# Fitting a helical minibinder to an ABM domain

The surface this binder covers is built around one helix of an ABM domain-containing protein from Corynebacterium. The helix presents hydrophobic valines among charged and polar side chains, with a short loop leading into it and beta strands alongside.

Target sequence: MILINVQFHVKPEYADTFLDEINWYTEACNAEPGCIDFKWYRDPEDSQRFLLLESYADGKDVEHVQGEHFKRACDEFPKYLVETPDIINVHIDGRTGWDKMGEFAVD

The 79-residue minibinder meets this surface with its second and third helices.

Starting binder sequence: SMLEERIRRLIAQGERLLAEHELAPEDAHDIRTIAEFFKDYLELAAQGKAEKSSQIHRVAINSADYLEELLDEIERELQ

This is the structural model for those sequences.
């Protein structure tokens, strides 16, 4: 599995509309056959900061970056941003999804 | 660079296997998709646009590792 975390710092004038304005990208990425996760989280202590949690099946991150929606995002996203996002991209060998945290089991 | 040389070798190996054998549909798809990306990557690298900090560079590394293992497995099964 390819696991990716991206930290976004959004301009104050876009902070409350950013997720709605880029929903076309969120929907397109979640529609990719190789996409396991593509989900936004907002920092509860800083309304301008967002985490993007992404994950892809092995060999399917290539299809993500070749997509027309990725190319469009490269052109359009900088206008929303205060700075270039921080990214960690890691290959986790042998993993295909999330485990359940058994210590917090919910029936 | 060492990554670019590796990528050229993997393109050649993958295209040879596709031309010489009838591969499983999912394997053939992965080889074609990654080979197309690699050709685009090599073009970007020649223009100085494949920075090590970019997601494109990370995808190239991940895809090289994935494709190498896939092609090695295919060749073992063909023997």
């Amino acid at each position: 599995m390819i696991l990716i975390n991206v930290q976004f710092h959004v301009k104050p004038e876009y902070a409350d509309t950013f997720l709605d304005e880029i929903n076309w990208y969120t929907e397109a990425c979640n529609a990719e056959p190789g996409c396991i996760d593509f989900k936004w989280y907002r920092d509860p202590e800083d309304s301008q900061r967002f985490l993007l949690l992404e994950s892809y099946a092995d060999g399917k991150d290539v299809e993500h970056v070749q997509g027309e929606h990725f190319k469009r995002a490269c052109d359009e996203f900088p206008k929303y941003l205060v700075e270039t996002p921080d990214i960690i991209n890691v290959h986790i060998d042998g993993r295909t999804g999330w485990d359940k945290m058994g210590e917090f089991a919910v029936d | 660079s060492m990554l670019e040389e590796r990528i050229r070798r993997l393109i050649a190996q993958g295209e040879r296997l596709l031309a010489e054998h009838e591969l499983a549909p999912e394997d053939a798809h992965d080889i074609r998709t990654i080979a197309e990306f690699f050709k685009d990557y090599l073009e970007l690298a020649a223009q100085g646009k494949a920075e090590k900090s970019s997601q494109i560079h990370r995808v190239a590394i991940n895809s090289a590792d994935y494709l190498e293992e896939l092609l090695d497995e295919i060749e073992r099964e063909l023997q």

Each variant is made from the running best and compared with it. All structures and binding effects here are computed predictions, with no experimental measurements behind them.

## Along the target helix and its leading loop

Problem: What does D40E, a longer acidic side chain on binder helix 2, do?

Solution: Predicted binding is essentially unchanged, and the starting design remains the running best. Asp40 only grazes target Gln66, while Glu40 grazes both Gln66 and Lys71. Elsewhere, binder Gln55 gains a hydrogen bond to target Asn89 and loses its packing against Val65, with no evident net benefit.

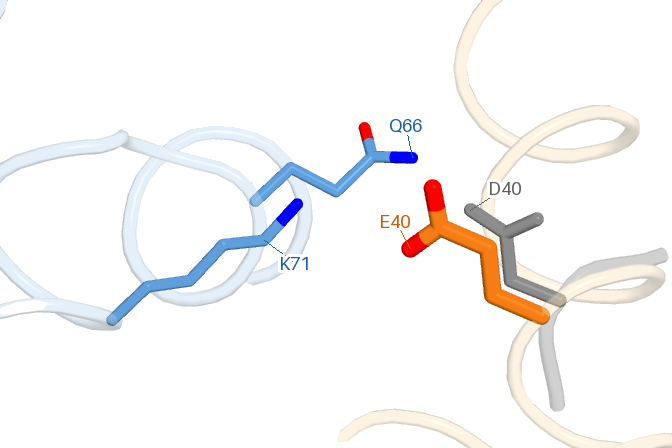
D40E beside target Gln66 and Lys71, with the old side chain in gray, the new one in orange and target residues in blue. These views use one predicted model apiece and draw its polar contacts as dashes; the discussion ignores those that don't recur across predictions.

Problem: How does Y66T fare, replacing an aromatic ring on helix 3 with a small polar side chain?

Solution: Predicted binding is reduced, so tyrosine stays. Tyr66 lies against Asp58 and Gly59 in the target loop, and the variant cannot be placed reliably on the target. Glycine leaves backbone exposed for a flat ring to cover, and threonine is probably too short to do so.

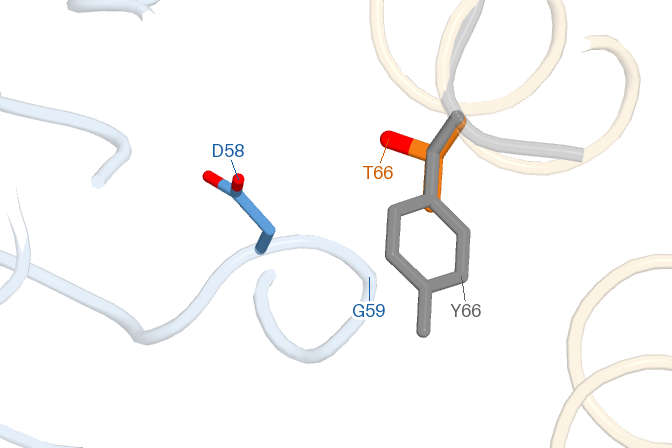
Y66T overlaid on the earlier design's pose, with target Asp58 and Gly59.

Problem: What happens when S63L puts a larger, hydrophobic residue on helix 3?

Solution: The substitution is predicted to diminish binding sharply and is dropped. Ser63 makes only glancing contact with target Asp61 and Val62, and the leucine variant has no dependable bound structure. A likely explanation is that serine occupies a space too tight for leucine.

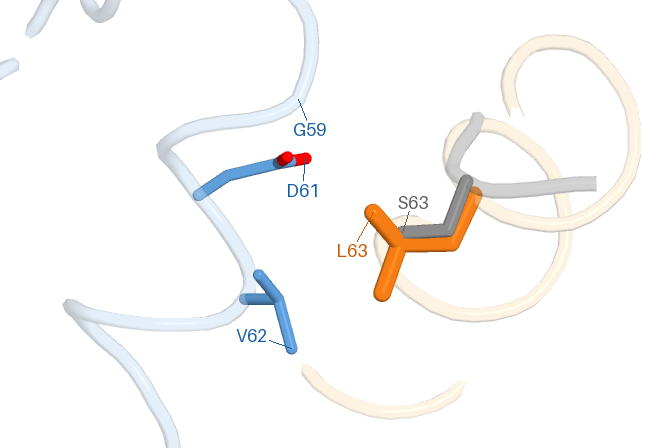
S63L with target Gly59, Asp61 and Val62.

Problem: Does V59T, which exchanges a methyl group for a hydroxyl on helix 3, make a difference?

Solution: Predicted binding is improved, and this variant becomes the running best. Like valine, Thr59 nestles against target Asp61, Val62 and Val65, while binder Gln55 gains packing against target Phe70. Threonine keeps the compact, branched shape, and its hydroxyl may suit a site bordered by an aspartate, although no new hydrogen bond appears.

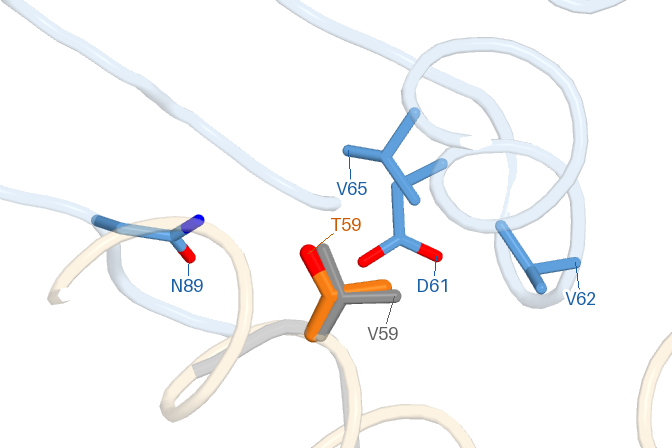
V59T with target Asp61, Val62, Val65 and Asn89.

Problem: What is the effect of F37M, trading one hydrophobic residue for another on helix 2?

Solution: Predicted binding is greatly reduced, and phenylalanine is retained. Phe37 covers Val62, Val65 and Gln66 on the target helix, whereas the methionine variant's placement is uncertain. A flexible chain probably cannot reproduce the broad, rigid face of the ring.

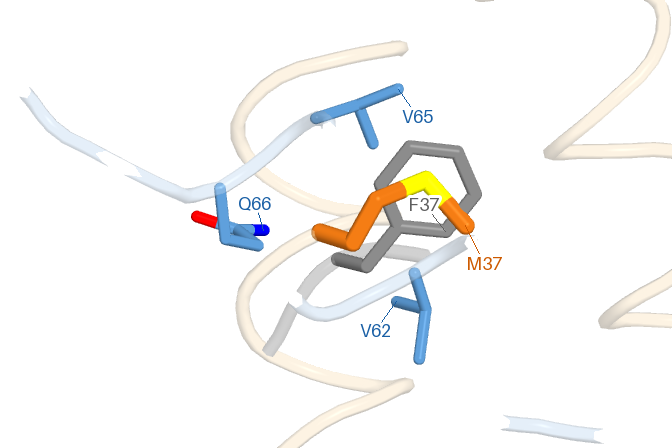
F37M with target Val62, Val65 and Gln66.

Problem: How do F37R on helix 2 and R58H and T59K on helix 3 behave together?

Solution: The combination is predicted to diminish binding severely and is set aside. In the running best, Phe37 and Thr59 share target Val62 and Val65, and Arg58 rests against target Asn89. The variant yields no trustworthy complex. Long, charged side chains over the valines are a plausible cause, but the effects of the three substitutions cannot be separated.

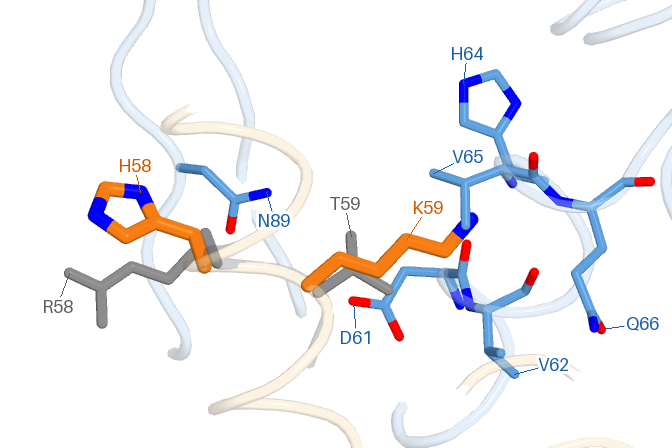
T59K and R58H overlaid on the earlier design's pose, with target Asp61, Val62, His64, Val65, Gln66 and Asn89.

Problem: What about F37V alone, which puts a small, branched hydrophobic residue on helix 2?

Solution: Here too, predicted binding is greatly reduced, so Phe37 stays. Valine's contacts cannot be established, but it is probably too short to span target Val62, Val65 and Gln66 as the ring does. Together with F37M, this suggests that hydrophobicity needs the appropriate size and shape at this position.

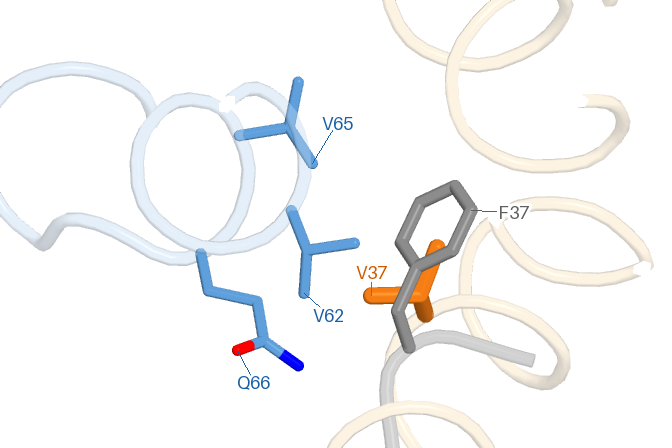
F37V with target Val62, Val65 and Gln66.

Problem: What follows when E36L removes a negative charge from helix 2?

Solution: Predicted binding is reduced, and the substitution is not kept. Glu36 and Leu36 both just brush target Gln66, so the contacts do not explain the loss.

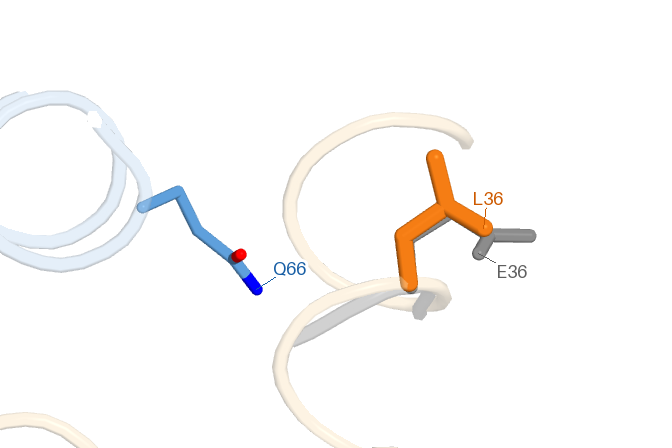
E36L with target Gln66.

Problem: How does the design respond to Y66F, which keeps the ring on helix 3 and removes its hydroxyl?

Solution: Y66F is predicted to diminish binding, leaving tyrosine in place. Phe66 still lies against target Asp58 and Gly59, but binder Gln55 loses its packing with target Phe70. Since threonine also falls short, the polar loop may favor a ring and a hydroxyl together, perhaps because they help set how helix 3 sits.

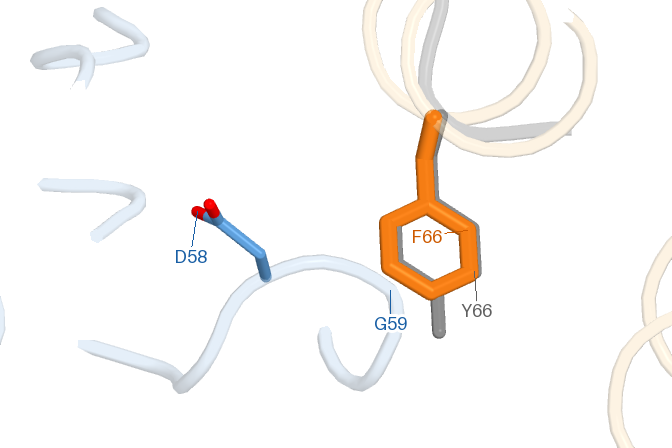
Y66F with target Asp58 and Gly59.

Problem: What comes of combining T33H and F37H on helix 2 with T59F on helix 3?

Solution: Predicted binding is strongly reduced, and none of the three is carried forward. Beforehand, Thr33 skims target Val62 and Glu63, while Phe37 and Thr59 cover the target valines. Afterward, the binder's position is unresolved. Crowding at binder position 59 or a more polar ring at 37 could contribute, though this variant isolates neither.

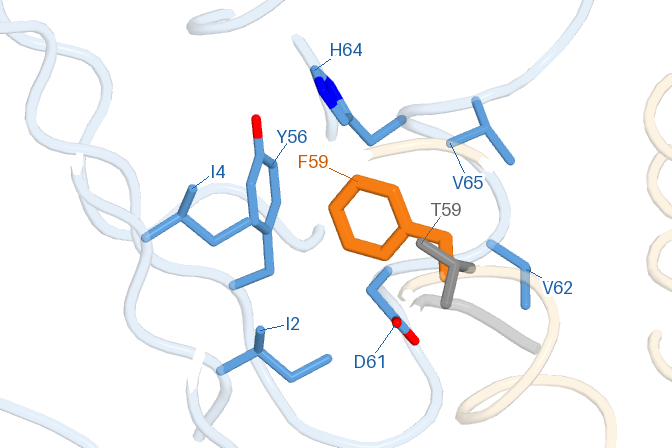
T59F with target Ile2, Ile4, Tyr56, Asp61, Val62, His64 and Val65.

## Around the target strands and the neighboring helix

Problem: What does R58L, replacing a long basic side chain on helix 3 with leucine, do?

Solution: It is predicted to diminish binding substantially, so arginine is kept. Both residues pack against Asn89 on a target strand, but with leucine present, binder Asn62 loses its hydrogen bond to target Asp61. Arginine may support that nearby polar arrangement, and its charge may also suit this acidic target.

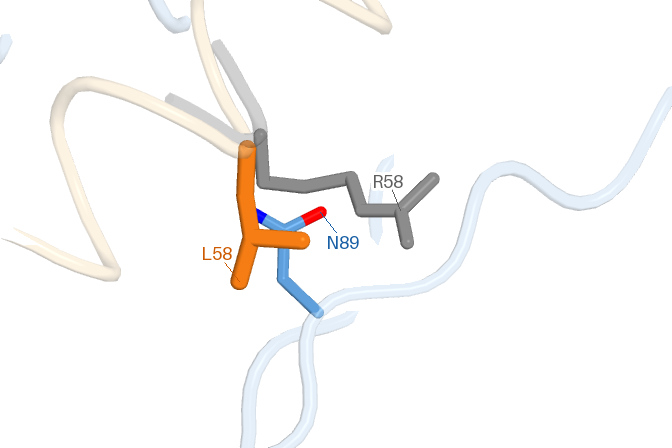
R58L with target Asn89.

Problem: How does a variant with I34M on helix 2 plus R58V and S63N on helix 3 compare?

Solution: Predicted binding is heavily reduced, and the running best stands. Ile34 ordinarily packs against target Val62 and Arg58 against Asn89, with Ser63 lightly touching Asp61 and Val62. No reliable arrangement emerges for the variant. The result fits the earlier losses at binder positions 58 and 63, but cannot be assigned to any one substitution.

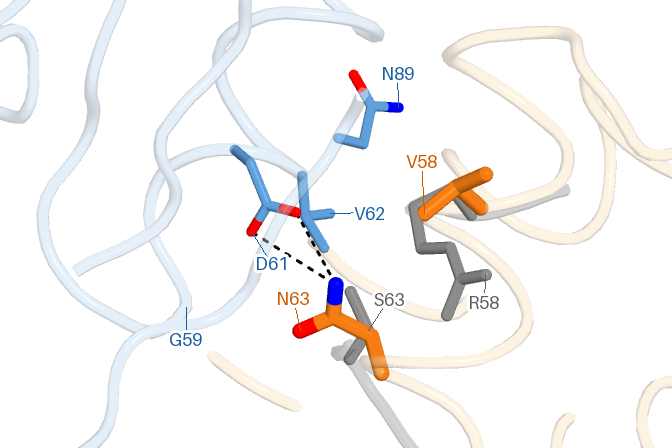
S63N and R58V with target Gly59, Asp61, Val62 and Asn89.

Problem: What happens with N62L, which swaps an amide on helix 3 for a hydrocarbon of similar size?

Solution: Predicted binding is reduced by a wide margin, so Asn62 remains. This asparagine packs against target Ile2 and hydrogen bonds to Asp61 and Asn89, bridging the target's helix and sheet. The variant's contacts are uncertain, but a leucine side chain cannot make those hydrogen bonds, which probably accounts for the loss.

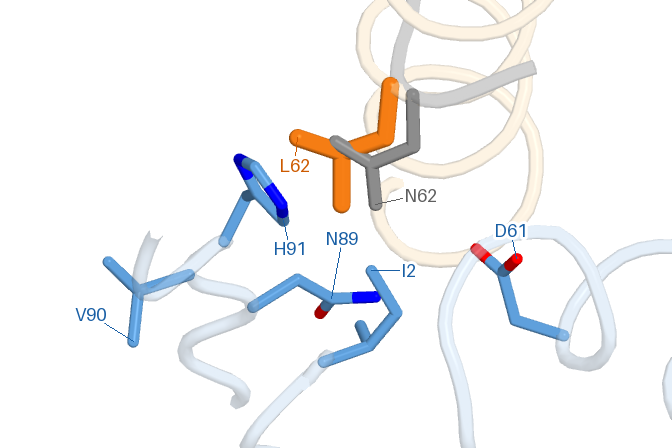
N62L with target Ile2, Asp61, Asn89, Val90 and His91.

## At the rim of the interface and beyond

Problem: How does E36S, placing a small polar residue on helix 2, turn out?

Solution: Serine is predicted to diminish binding and is not adopted. Like glutamate, it makes only marginal contact with target Gln66, so the contacts offer no explanation. Because leucine and serine both lose ground, the charge of Glu36 may matter, possibly within the binder itself.

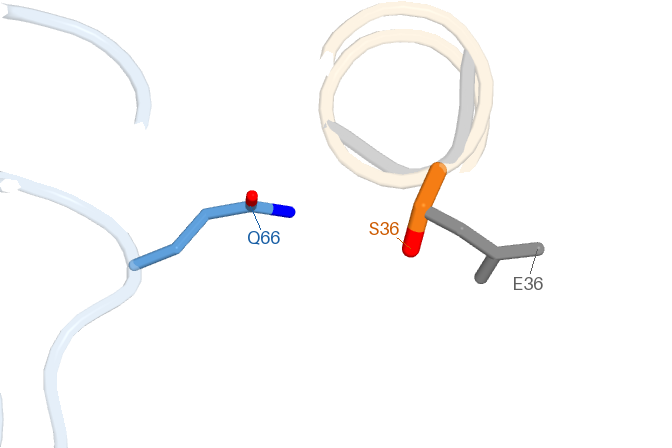
E36S with target Gln66.

Problem: What is the result of D65R, a charge reversal on helix 3?

Solution: D65R is predicted to boost binding and joins V59T in the running best. Asp65 has no consistent contact with the target, whereas Arg65 reaches target His91 and packs against it. The longer side chain extends the interface along the strand, and removing a negative charge near an acidic target may also help.

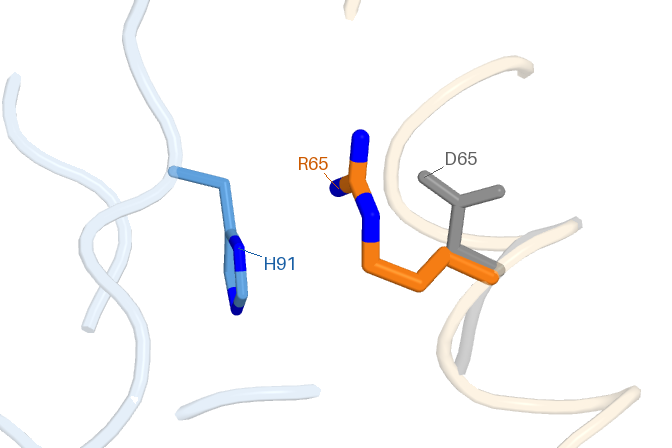
D65R with target His91.

Problem: What do A35V on helix 2, S53M in a loop and E73R on helix 3 do as a group?

Solution: Predicted binding is improved, and all three enter the running best. None of these positions touches the target consistently, before or after, so direct contacts do not account for the gain. Changes in the binder's own packing or overall charge are possible causes, and no single substitution can take the credit.

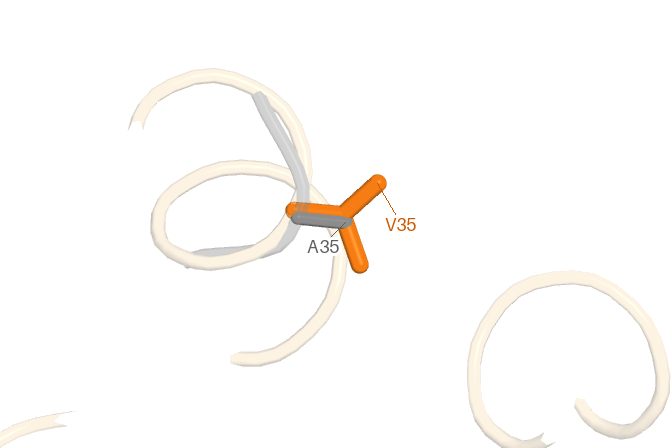
A35V, with no target residue close enough to be drawn.

Problem: What does Q55Y, introducing an aromatic ring on helix 3, change?

Solution: Predicted binding is about unchanged, so the running best keeps glutamine. Gln55 packs against target Val65, Phe70 and Ile87. Tyr55 retains these, adds packing with target Ile4, Glu54 and His64, and hydrogen bonds to Glu54 and His64. The cost of burying polar groups or accommodating the ring may offset the extra contacts.

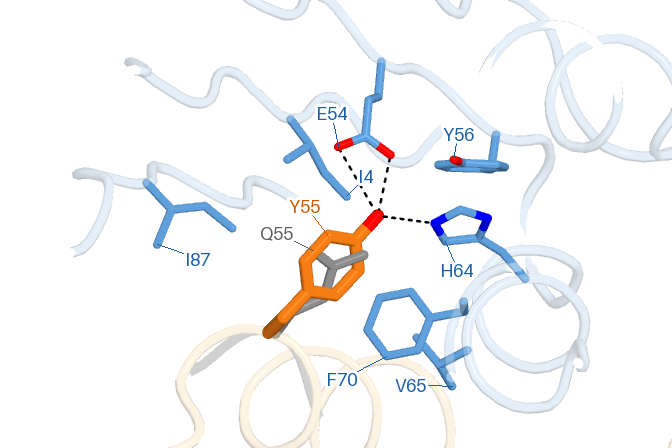
Q55Y with target Ile4, Glu54, Tyr56, His64, Val65, Phe70 and Ile87.

## The interface as a whole

The best design overall carries A35V, S53M, V59T, D65R and E73R, and its predicted binding is greatly improved over the start. Its interface is modelled with confidence, and in that model binder Arg65 also hydrogen bonds to target His91.

Final binder sequence: SMLEERIRRLIAQGERLLAEHELAPEDAHDIRTIVEFFKDYLELAAQGKAEKMSQIHRTAINSARYLEELLDRIERELQ

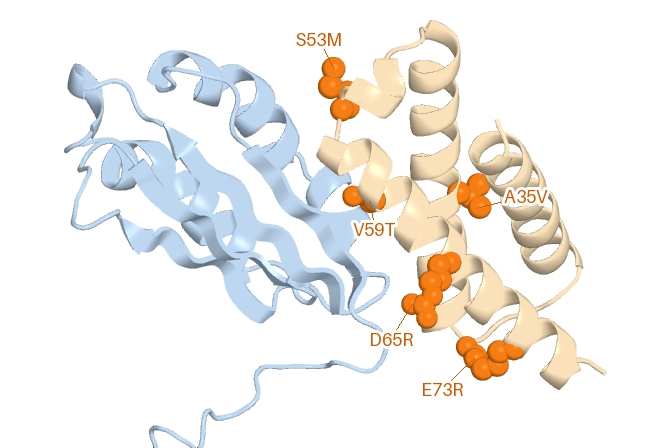
The whole final complex, with the target in pale blue, the binder in pale orange and side chains that differ from the start as orange spheres.

The predictions favor a binder that covers target Val62 and Val65 with a broad hydrophobic ring at position 37 and a compact residue at 59, where threonine is preferred to valine. Binder Thr33 and Ile34 add packing against Val62. Beside this patch, the favored design uses Asn62 to hydrogen bond to target Asp61 and Asn89, the long side chains of Arg58 and Arg65 to meet target Asn89 and His91, and Tyr66 to cover the target loop.

Toward the edges, binder His29 hydrogen bonds to target Glu63, and binder Asp30 forms a salt bridge with target Lys60 while lying near the like charge of Glu63, though no variant tests either position. Binder position 40 accepts either acidic residue, and 55 accepts glutamine or tyrosine. Away from the interface, Val35, Met53 and Arg73 are favored as a set.

The predictions argue against giving up the binder's ring at 37, amide at 62, arginine at 58, tyrosine at 66 or glutamate at 36. They also favor keeping position 63 small and, less certainly because the evidence comes from combined substitutions, avoiding bulky side chains at 59.